# Reading a Nanobody Interface on a BolA Family Protein

The surface considered here combines two kinds of ground: one face of a helix, where greasy and polar side chains alternate, and neighbouring strands that offer both side chains and exposed backbone. Loops rich in positive charge and histidine border it. The target is a BolA family transcriptional regulator from Pseudomonadota, and the binder is a nanobody, a single antibody domain that reaches its target through three loops, CDR1, CDR2 and CDR3.

Structures and binding outcomes alike were computed, not measured in the laboratory.

Target sequence: MSTPVIADMRSALESALAPRSLEIIDDSARHVGHTGARGGGHFRVTLVAEAFRGRSQLERHRLVYAALAPLMSGAVHAVNIIARAPDESV

Starting nanobody sequence: QVQLQESGGGLVQAGGSLRLSCAASGSTSSVYQMGWYRQAPGKEREFVAGIAVFGIPDYADSVKGRFTISRDNDTVYLQMNSLKPEDTAVYYCAAGPWFGARDEEYWDYWGQGTQVTVSS

Predicted complex (target, then binder):
């Protein structure tokens, strides 16, 4: 099951990047009371997408960050991103 | 392993300016955010400013309009203008793999600190 915010993140990433696989882990529970006044979530995002083929890690992270940007002003406070092309080792 | 080396601290009179710099070396390919914390004697270490490779700079309210963070690859800078005695602290460079995180636990690497002293 996913939370409402994870469902929103998944929808945004699927729409923008059509990933072959997508894992979103909510890291926020470990940091309750440490998120400051804003209270937004901290998420670890791992995805595999054909769109990453031939792109540098910086370009890949830019694509992911751009897809999530509308959510970063509210429910998504911080992200950690792992982005791989389909033929790359896991 | 990432090593962070701060420089630029010192003694300055109130109203003056200092520029801090911090160079990251080692395995820096996963360093996506860099920033500055400070710790005054007897106080908790606090966030000052942070910047990711393609994010907007983030500032603590107490320094907005006076401090400017900038980044050139693996080197981060903090231009500190209109300094006040309350800015006196040890300033620590920090780096990590997150985008947008302010909490200390999201920063994997820390420098040894550089002293900034603002005299009245």
């Amino acid at each position: 099951m996913s939370t409402p915010v994870i469902a929103d993140m998944r929808s945004a990433l699927e729409s923008a990047l059509a990933p072959r696989s997508l894992e979103i882990i909510d890291d926020s529970a470990r940091h309750v009371g440490h998120t400051g006044a804003r209270g937004g979530g901290h998420f670890r995002v791992t995805l595999v997408a054909e769109a990453f083929r031939g792109r540098s890690q910086l370009e890949r992270h830019r694509l992911v960050y751009a897809a999530l940007a509308p959510l970063m002003s509210g429910a998504v406070h911080a992200v950690n991103i792992i982005a791989r092309a389909p033929d790359e080792s896991v | 392993q990432v090593q962070l080396q701060e420089s630029g601290g010192g003694l300055v009179q109130a109203g003056g300016s200092l520029r801090l710099s911090c160079a990251a070396s080692g395995s820096t390919s996963s360093v996506y955010q860099m920033g500055w914390y400070r710790q005054a004697p007897g106080k908790e270490r606090e966030f000052v400013a942070g910047i990711a490779v393609f994010g907007i700079p983030d500032y603590a309210d107490s320094v907005k309009g006076r401090f400017t963070i900038s980044r050139d690859n693996d080197t981060v800078y903090l231009q500190m203008n209109s300094l006040k005695p309350e800015d006196t602290a040890v300033y620590y460079c920090a780096a990590g793999p997150w985008f947008g995180a302010r909490d200390e636990e999201y920063w994997d690497y820390w420098g040894q600190g550089t002293q900034v002293t603002v005299s009245s």

Residues are numbered sequentially along each chain as shown, not by an antibody numbering scheme.

In the starting model, the binder's CDR2 residues Val53 and Phe54 lay against the target's helix, with Phe54 reaching Leu58, His61, Arg62 and Tyr65. CDR1 contributed Tyr32, which packed on His61. In CDR3, Trp98 covered a broad patch from Asp27 across His42, Phe43 and Arg44 to Ala78, Val79 and Asn80. Its neighbour Phe99 packed on His61, Tyr65, Val79 and Ile81, and paired backbone to backbone with Val79. Glu105 and Tyr106 met the loop residue His31. This design was the first baseline; each later design was compared with the best one before it.

## 1. Trp98 to Leu

In this binder, replacing Trp98 with Leu was predicted to reduce binding greatly, so the baseline stayed unchanged. Trp98, in CDR3, had packed across seven target residues, from Asp27 to Asn80. With Leu there, the model no longer gave a dependable placement, so no new contacts can be described. A likely reason is size: Leu is greasy but lacks the broad aromatic surface that covered this patch.

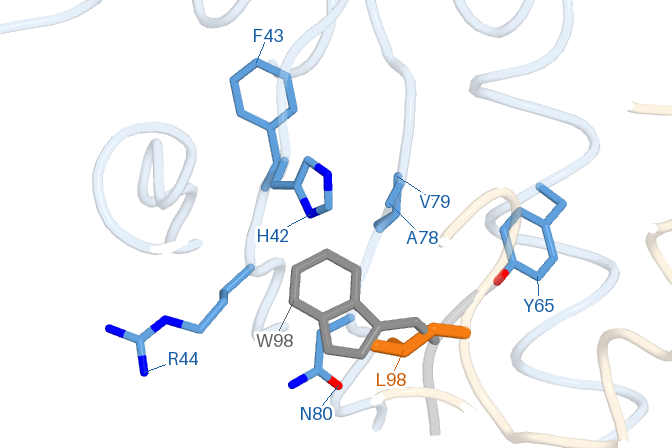
Close-up of Trp98 to Leu, with the old side chain in gray, the new one in orange and target residues including His42, Phe43, Arg44 and Val79 in blue. The close-ups each come from a single predicted structure, whose polar contacts are dashed; the description keeps to bonds found in a majority of the models.

## 2. Pro97 to Arg

In the presence of Arg in place of Pro97, binding to the target was predicted to be greatly diminished, and the baseline was kept. Pro97 sits beside Trp98 in CDR3, where its backbone hydrogen-bonded to the target's Asn80. The position of Arg97 could not be modelled reliably. The long, positively charged side chain may have been hard to accommodate where a compact, uncharged one had been.

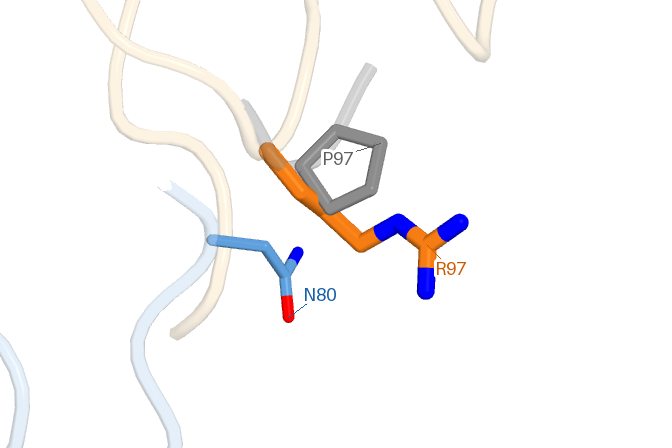
Close-up of Pro97 to Arg beside the target's Asn80.

## 3. Tyr32 to Asn with Trp98 to Phe

Bearing the Tyr32 to Asn and Trp98 to Phe substitutions together, the binder was predicted to bind the target much less strongly. Neither was carried forward. In the baseline, Tyr32 packed on His61 of the helix, while Trp98 spread over the strand patch. Neither new side chain settled into a trustworthy position. Phe is aromatic but smaller than Trp, so lost coverage may have contributed; this design alone cannot divide the effect between the two replacements.

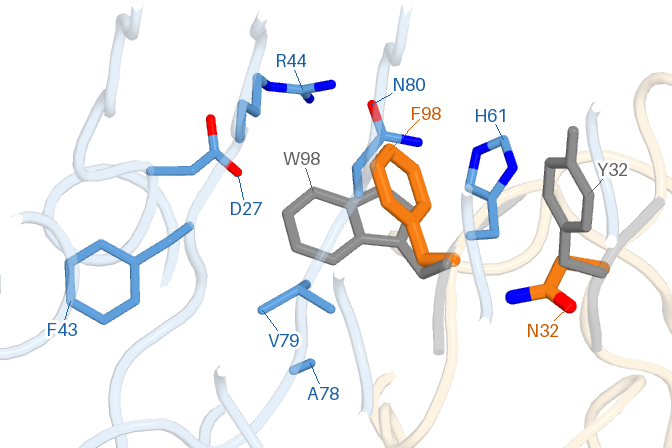
Close-up of Trp98 to Phe and Tyr32 to Asn, laid onto the earlier design's pose, with target residues including Phe43, His61 and Val79.

## 4. Ala52 to Asn

In this binder, replacing Ala52 with Asn was predicted to boost binding greatly, and Asn52 entered the baseline. Ala52, in CDR2, had made no lasting contact with the target. Asn52 itself only grazed Tyr65, but nearby Ile56 now packed on that same ring. Against this, Glu105 in CDR3 lost its hydrogen bond to His31. These modest changes do not fully explain so large a gain; a small shift of CDR2 toward Tyr65 is one possible contribution.

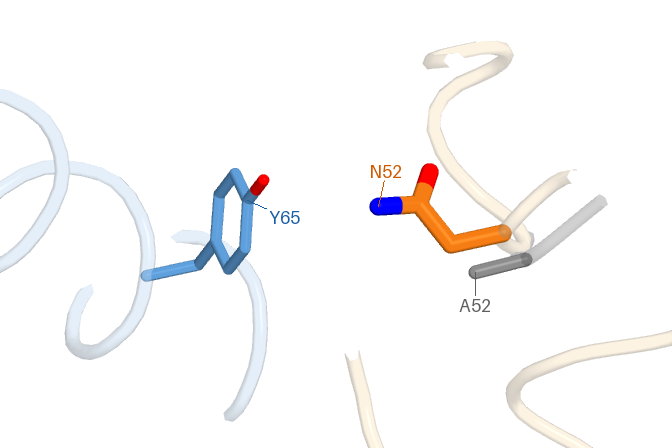
Close-up of Ala52 to Asn near the target's Tyr65.

## 5. Trp98 to Phe with Asp103 to Gln

In the presence of Phe98 and Gln103 together, binding to the target was predicted to be greatly diminished. The baseline, now carrying Asn52, was retained. Trp98 still covered the patch from Asp27 to Asn80, and Asp103, further along CDR3, packed on and hydrogen-bonded to His31. The model offered no reliable position for either replacement. Gln is polar but lacks the negative charge of Asp, and Phe is smaller than Trp; either difference could have mattered, and the pair does not separate them.

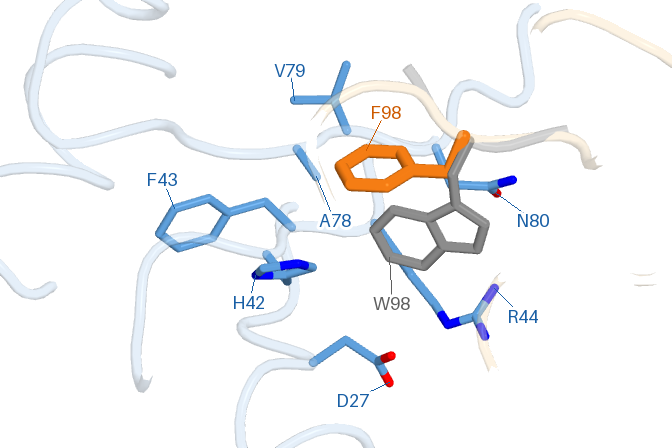
Close-up of Trp98 to Phe, laid onto the earlier design's pose, with target residues including His42, Phe43, Arg44 and Val79.

## 6. Tyr32 to Asn

Bearing the Tyr32 to Asn substitution alone, the binder was predicted to bind the target more strongly, a plain improvement. Asn32 joined Asn52 in the baseline. The aromatic packing of Tyr32 on His61 gave way to a hydrogen bond between Asn32 and the same histidine. A small polar side chain probably suits this polar neighbour. The result also makes Asn32 a less likely culprit in the earlier pairing with Phe98, although that pairing was tested before Asn52 was present.

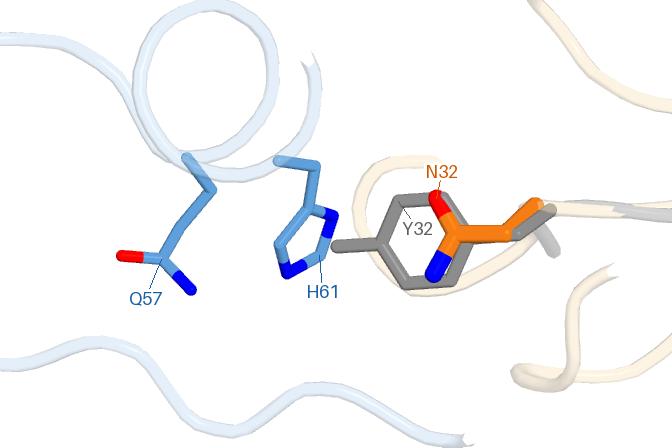
Close-up of Tyr32 to Asn, with the target's Gln57 and His61.

## 7. Pro97 to Ala with Phe99 to Tyr

In this binder, replacing Pro97 with Ala and Phe99 with Tyr was predicted to boost binding plainly, and both changes were carried forward. Residue 97 had only a marginal contact with Asn80 before and after. Tyr99 kept the packing of Phe99 on His61, Tyr65, Val79 and Ile81, as well as the backbone pairing with Val79, and added a hydrogen bond to His61. Asn32 lost its own bond to that histidine, while Tyr106 gained packing on Arg30. The hydroxyl of Tyr99 may have helped by adding polarity without giving up the ring, but the two replacements were not tested apart.

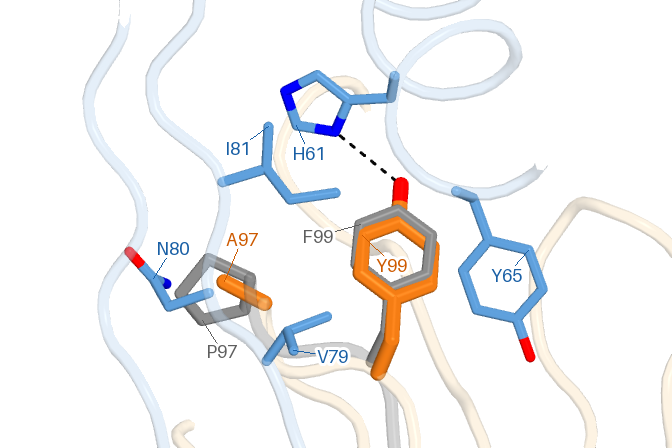
Close-up of Phe99 to Tyr and Pro97 to Ala, with the target's His61, Tyr65, Val79, Asn80 and Ile81.

## 8. Phe54 to Asn

In the presence of Asn in place of Phe54, binding to the target was predicted to be greatly diminished, and the baseline did not change. Phe54 is the CDR2 residue that packed along the helix on Leu58, His61, Arg62 and Tyr65. Asn54 could not be placed with any assurance. Asn is smaller and polar, so it probably could not replace the greasy, aromatic contact.

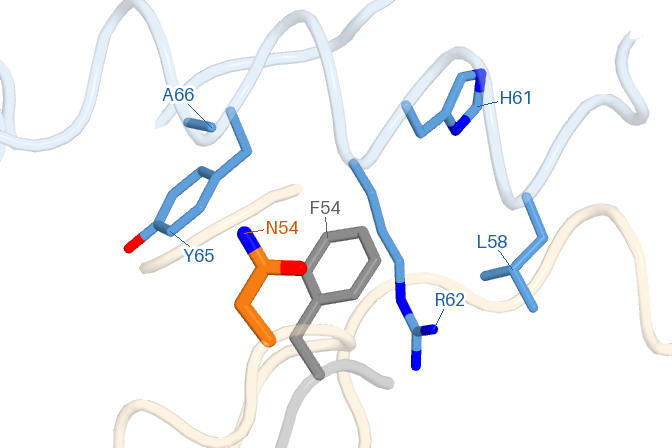
Close-up of Phe54 to Asn against the target helix, including Leu58, His61, Arg62 and Tyr65.

## 9. Ile56 to Trp

Bearing the Ile56 to Trp substitution, the binder was predicted to bind the target less strongly, a plain loss. Ile56 was therefore kept. Both Ile56 and Trp56 packed on Tyr65, so the local contact survived the change. At the other end of the interface, Tyr106 lost its packing on Arg30. The much larger Trp may have disturbed the fit, but the contacts do not establish how.

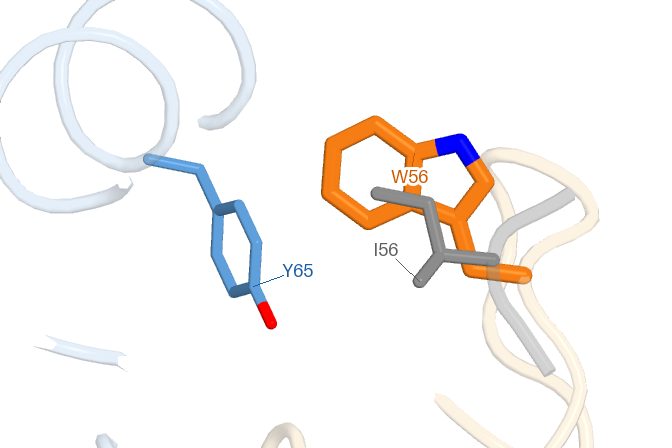
Close-up of Ile56 to Trp at the target's Tyr65.

## 10. Val53 to Pro

In this binder, replacing Val53 with Pro was predicted to leave binding essentially unaltered, and Val53 remained in the baseline. Either residue, at the edge of CDR2, packed on the helix residue Leu58. Asp103 gained a salt bridge with the target's Arg38, yet the prediction showed no clear benefit from it. Both side chains at position 53 are compact and largely nonpolar, which probably explains why they were interchangeable here.

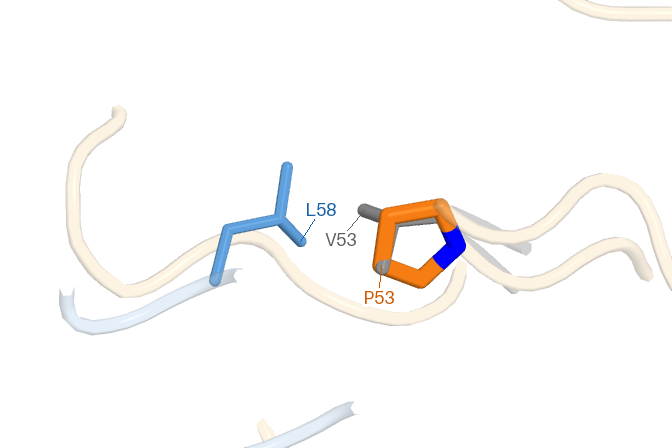
Close-up of Val53 to Pro at the target's Leu58.

## 11. Tyr99 to Phe with Asp103 to Ser

In the presence of Phe99 and Ser103 together, binding to the target was predicted to be plainly diminished, and neither was adopted. Phe99 retained the packing on His61, Tyr65, Val79 and Ile81 and the backbone pairing with Val79, but lost the hydrogen bond to His61. Ser103 gave up the slight contacts Asp103 had with Ala37 and His42. Tyr106 also lost its packing on Arg30 and its hydrogen bond to the backbone of Asp27. Losing the polar group of Tyr99 may have contributed, though the companion change prevents a firm assignment.

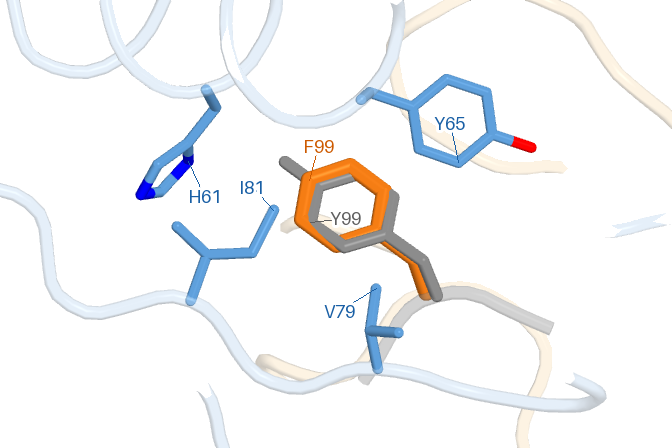
Close-up of Tyr99 to Phe, with the target's His61, Tyr65, Val79 and Ile81.

## 12. Asn52 to Tyr with Tyr99 to Ser

Bearing the Asn52 to Tyr and Tyr99 to Ser substitutions together, the binder was predicted to bind the target much less strongly. The baseline kept Asn52 and Tyr99. Asn52 had touched Tyr65 only lightly, whereas Tyr99 had joined helix and strand by packing on His61, Tyr65, Val79 and Ile81. The model left both new side chains without a dependable position. Ser is too small to reproduce the aromatic surface of Tyr, a plausible source of loss, but the share due to Tyr52 remains unknown.

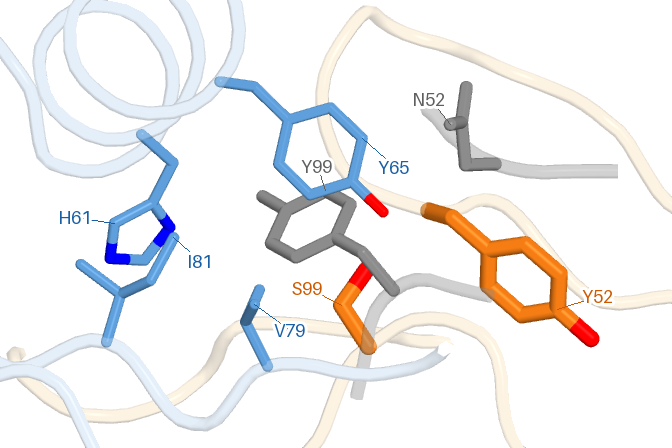
Close-up of Tyr99 to Ser and Asn52 to Tyr, with the target's His61, Tyr65, Val79 and Ile81.

## 13. Tyr99 to Arg

In this binder, replacing Tyr99 with Arg was predicted to reduce binding greatly, so Tyr99 stayed. This single change removed the ring that had packed between the helix and strands and had hydrogen-bonded to His61. No reliable arrangement emerged for Arg99. A positive charge was probably a poor substitute for an aromatic ring next to the nonpolar side chains of Val79 and Ile81.

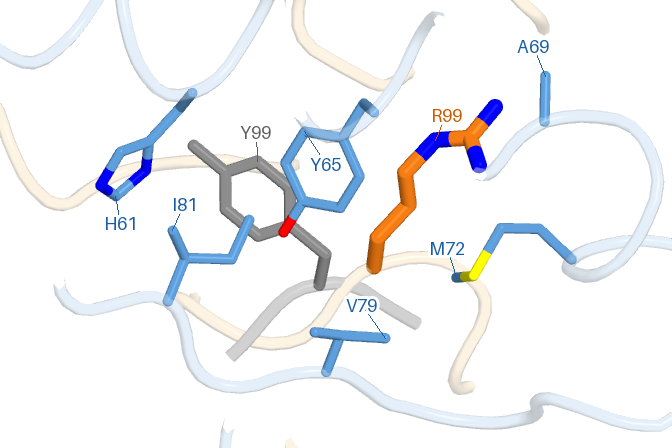
Close-up of Tyr99 to Arg, with target residues including His61, Tyr65, Met72, Val79 and Ile81.

## 14. Asp103 to Gln

In the presence of Gln in place of Asp103, binding to the target was predicted to be essentially unaffected, and the baseline kept Asp103. In that baseline, Asp103 made only slight contact with Ala37 and His42. Gln103 formed a hydrogen bond to His42, but this brought no clear predicted gain. Perhaps the new bond merely offset the loss of a negative charge near positively charged Arg38.

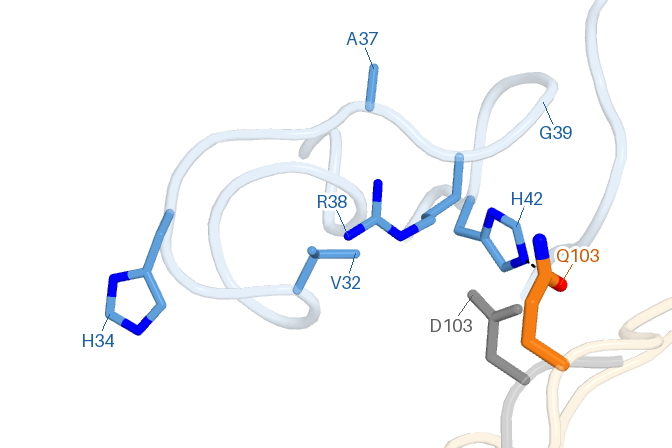
Close-up of Asp103 to Gln, with target residues including Ala37, Arg38 and His42.

## 15. Tyr99 to His with Arg102 to Lys

Bearing the Tyr99 to His and Arg102 to Lys substitutions together, the binder was predicted to bind the target much less strongly. Neither was carried forward. His99 preserved the hydrogen bond to His61, the backbone pairing with Val79 and the packing on Tyr65, Val79 and Ile81, but no longer packed on His61. Lys102 lost the packing that Arg102 had made on the target's Arg38, despite their like charges. The smaller ring of His may have filled the site less well, but the contacts cannot apportion the large loss.

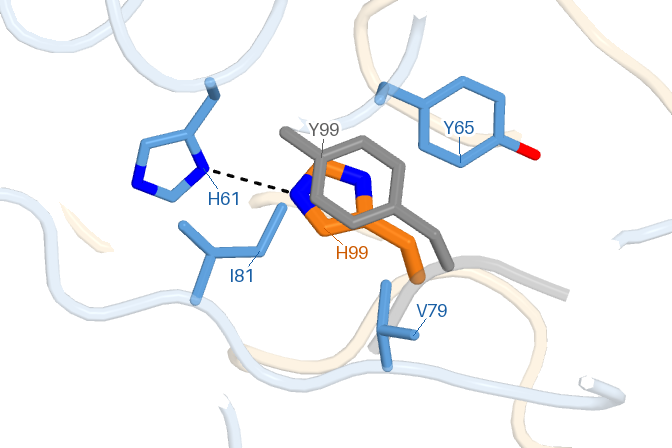
Close-up of Tyr99 to His, with the target's His61, Tyr65, Val79 and Ile81.

## 16. Asn32 to Met with Tyr99 to Arg

In this binder, replacing Asn32 with Met and Tyr99 with Arg was predicted to reduce binding greatly, and the baseline stood. Asn32 had by now only a slight contact with His61, while Tyr99 packed on that residue and its neighbours. Neither Met32 nor Arg99 took up a position that could be relied upon. Because Arg99 alone had already carried a large predicted penalty, it probably accounts for much of this one; the effect of Met32 cannot be judged.

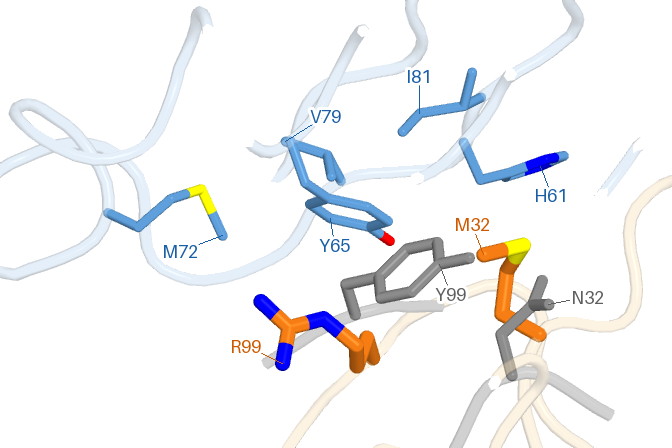
Close-up of Tyr99 to Arg and Asn32 to Met, with target residues including His61, Tyr65, Val79 and Ile81.

## 17. Phe54 to Tyr

In the presence of Tyr in place of Phe54, binding to the target was predicted to be greatly diminished, and Phe54 was retained. Tyr54 still packed on Leu58, His61 and Arg62, and its side chain gained hydrogen bonds to the backbone of Leu58 and Arg62. It lost the packing on Tyr65. The added hydroxyl may have made this greasy contact less favourable, but the listed contacts alone do not account for the size of the drop.

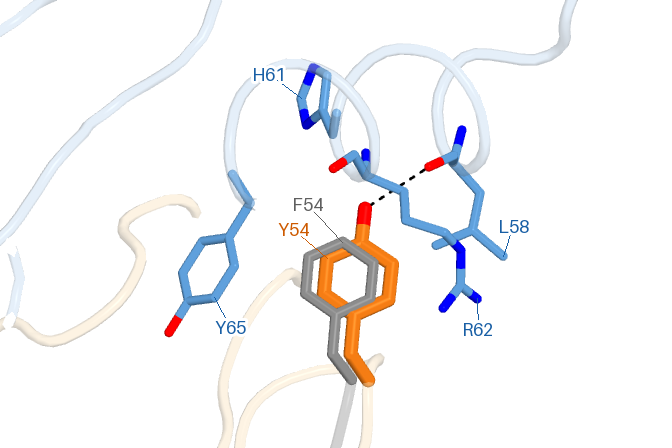
Close-up of Phe54 to Tyr, with the target's Leu58, His61, Arg62 and Tyr65.

## The resulting design

The best predicted design carried four replacements relative to the start: Tyr32 to Asn, Ala52 to Asn, Pro97 to Ala and Phe99 to Tyr. Its predicted binding was far stronger than that of the starting design.

Final nanobody sequence: QVQLQESGGGLVQAGGSLRLSCAASGSTSSVNQMGWYRQAPGKEREFVAGINVFGIPDYADSVKGRFTISRDNDTVYLQMNSLKPEDTAVYYCAAGAWYGARDEEYWDYWGQGTQVTVSS

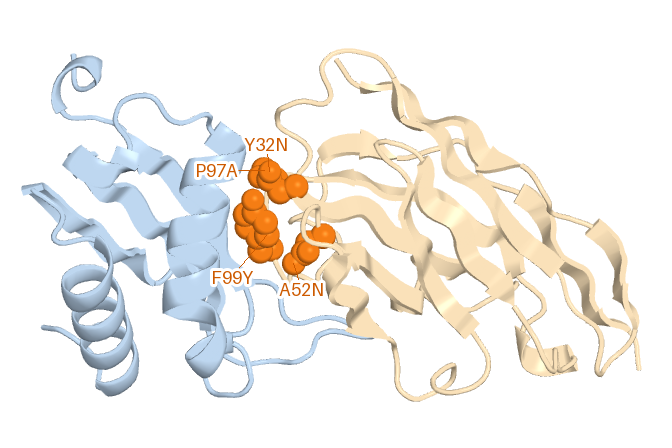
The whole final complex, with the target in pale blue, the binder in pale orange and the side chains that differ from the start shown as orange spheres.

## What this target wants from a binder

The predictions favor a binder anchored by aromatic side chains at three positions. Position 98 needs the breadth of Trp to cover the patch from Asp27 to Asn80: Leu alone was strongly disfavored, and Phe fared badly in both pairings. Position 54 favors Phe on the helix; polar Asn and even the closely related Tyr were strongly disfavored.

Position 99 favors Tyr, which combines packing on His61, Tyr65, Val79 and Ile81 with a hydrogen bond to His61. Arg alone was a poor choice. Phe, Ser and His also accompanied losses, but each came with another replacement, so their separate costs remain uncertain. Keeping a hydrogen bond was not sufficient, as the His99 design showed.

Around these anchors, small polar residues have a place. Asn was favored at positions 32 and 52, even though its direct contacts were modest in the final design. At position 56, Ile was preferred to bulky Trp. Position 53 tolerated Val or Pro against Leu58, and position 103 accepted Asp or Gln. At position 97, Arg should be avoided; Ala is compatible with strong predicted binding, but its own contribution was never separated from that of Tyr99.

The charged rim offers supporting contacts. In the final model, the binder's Asp58 forms a salt bridge with Arg38, and Tyr106 hydrogen-bonds to Asp27 while packing on Arg30 and His42. These are sensible contacts to preserve, though neither position was varied. The broader lesson is to protect the aromatic core first, and to judge an added polar contact by whether the packing around it survives.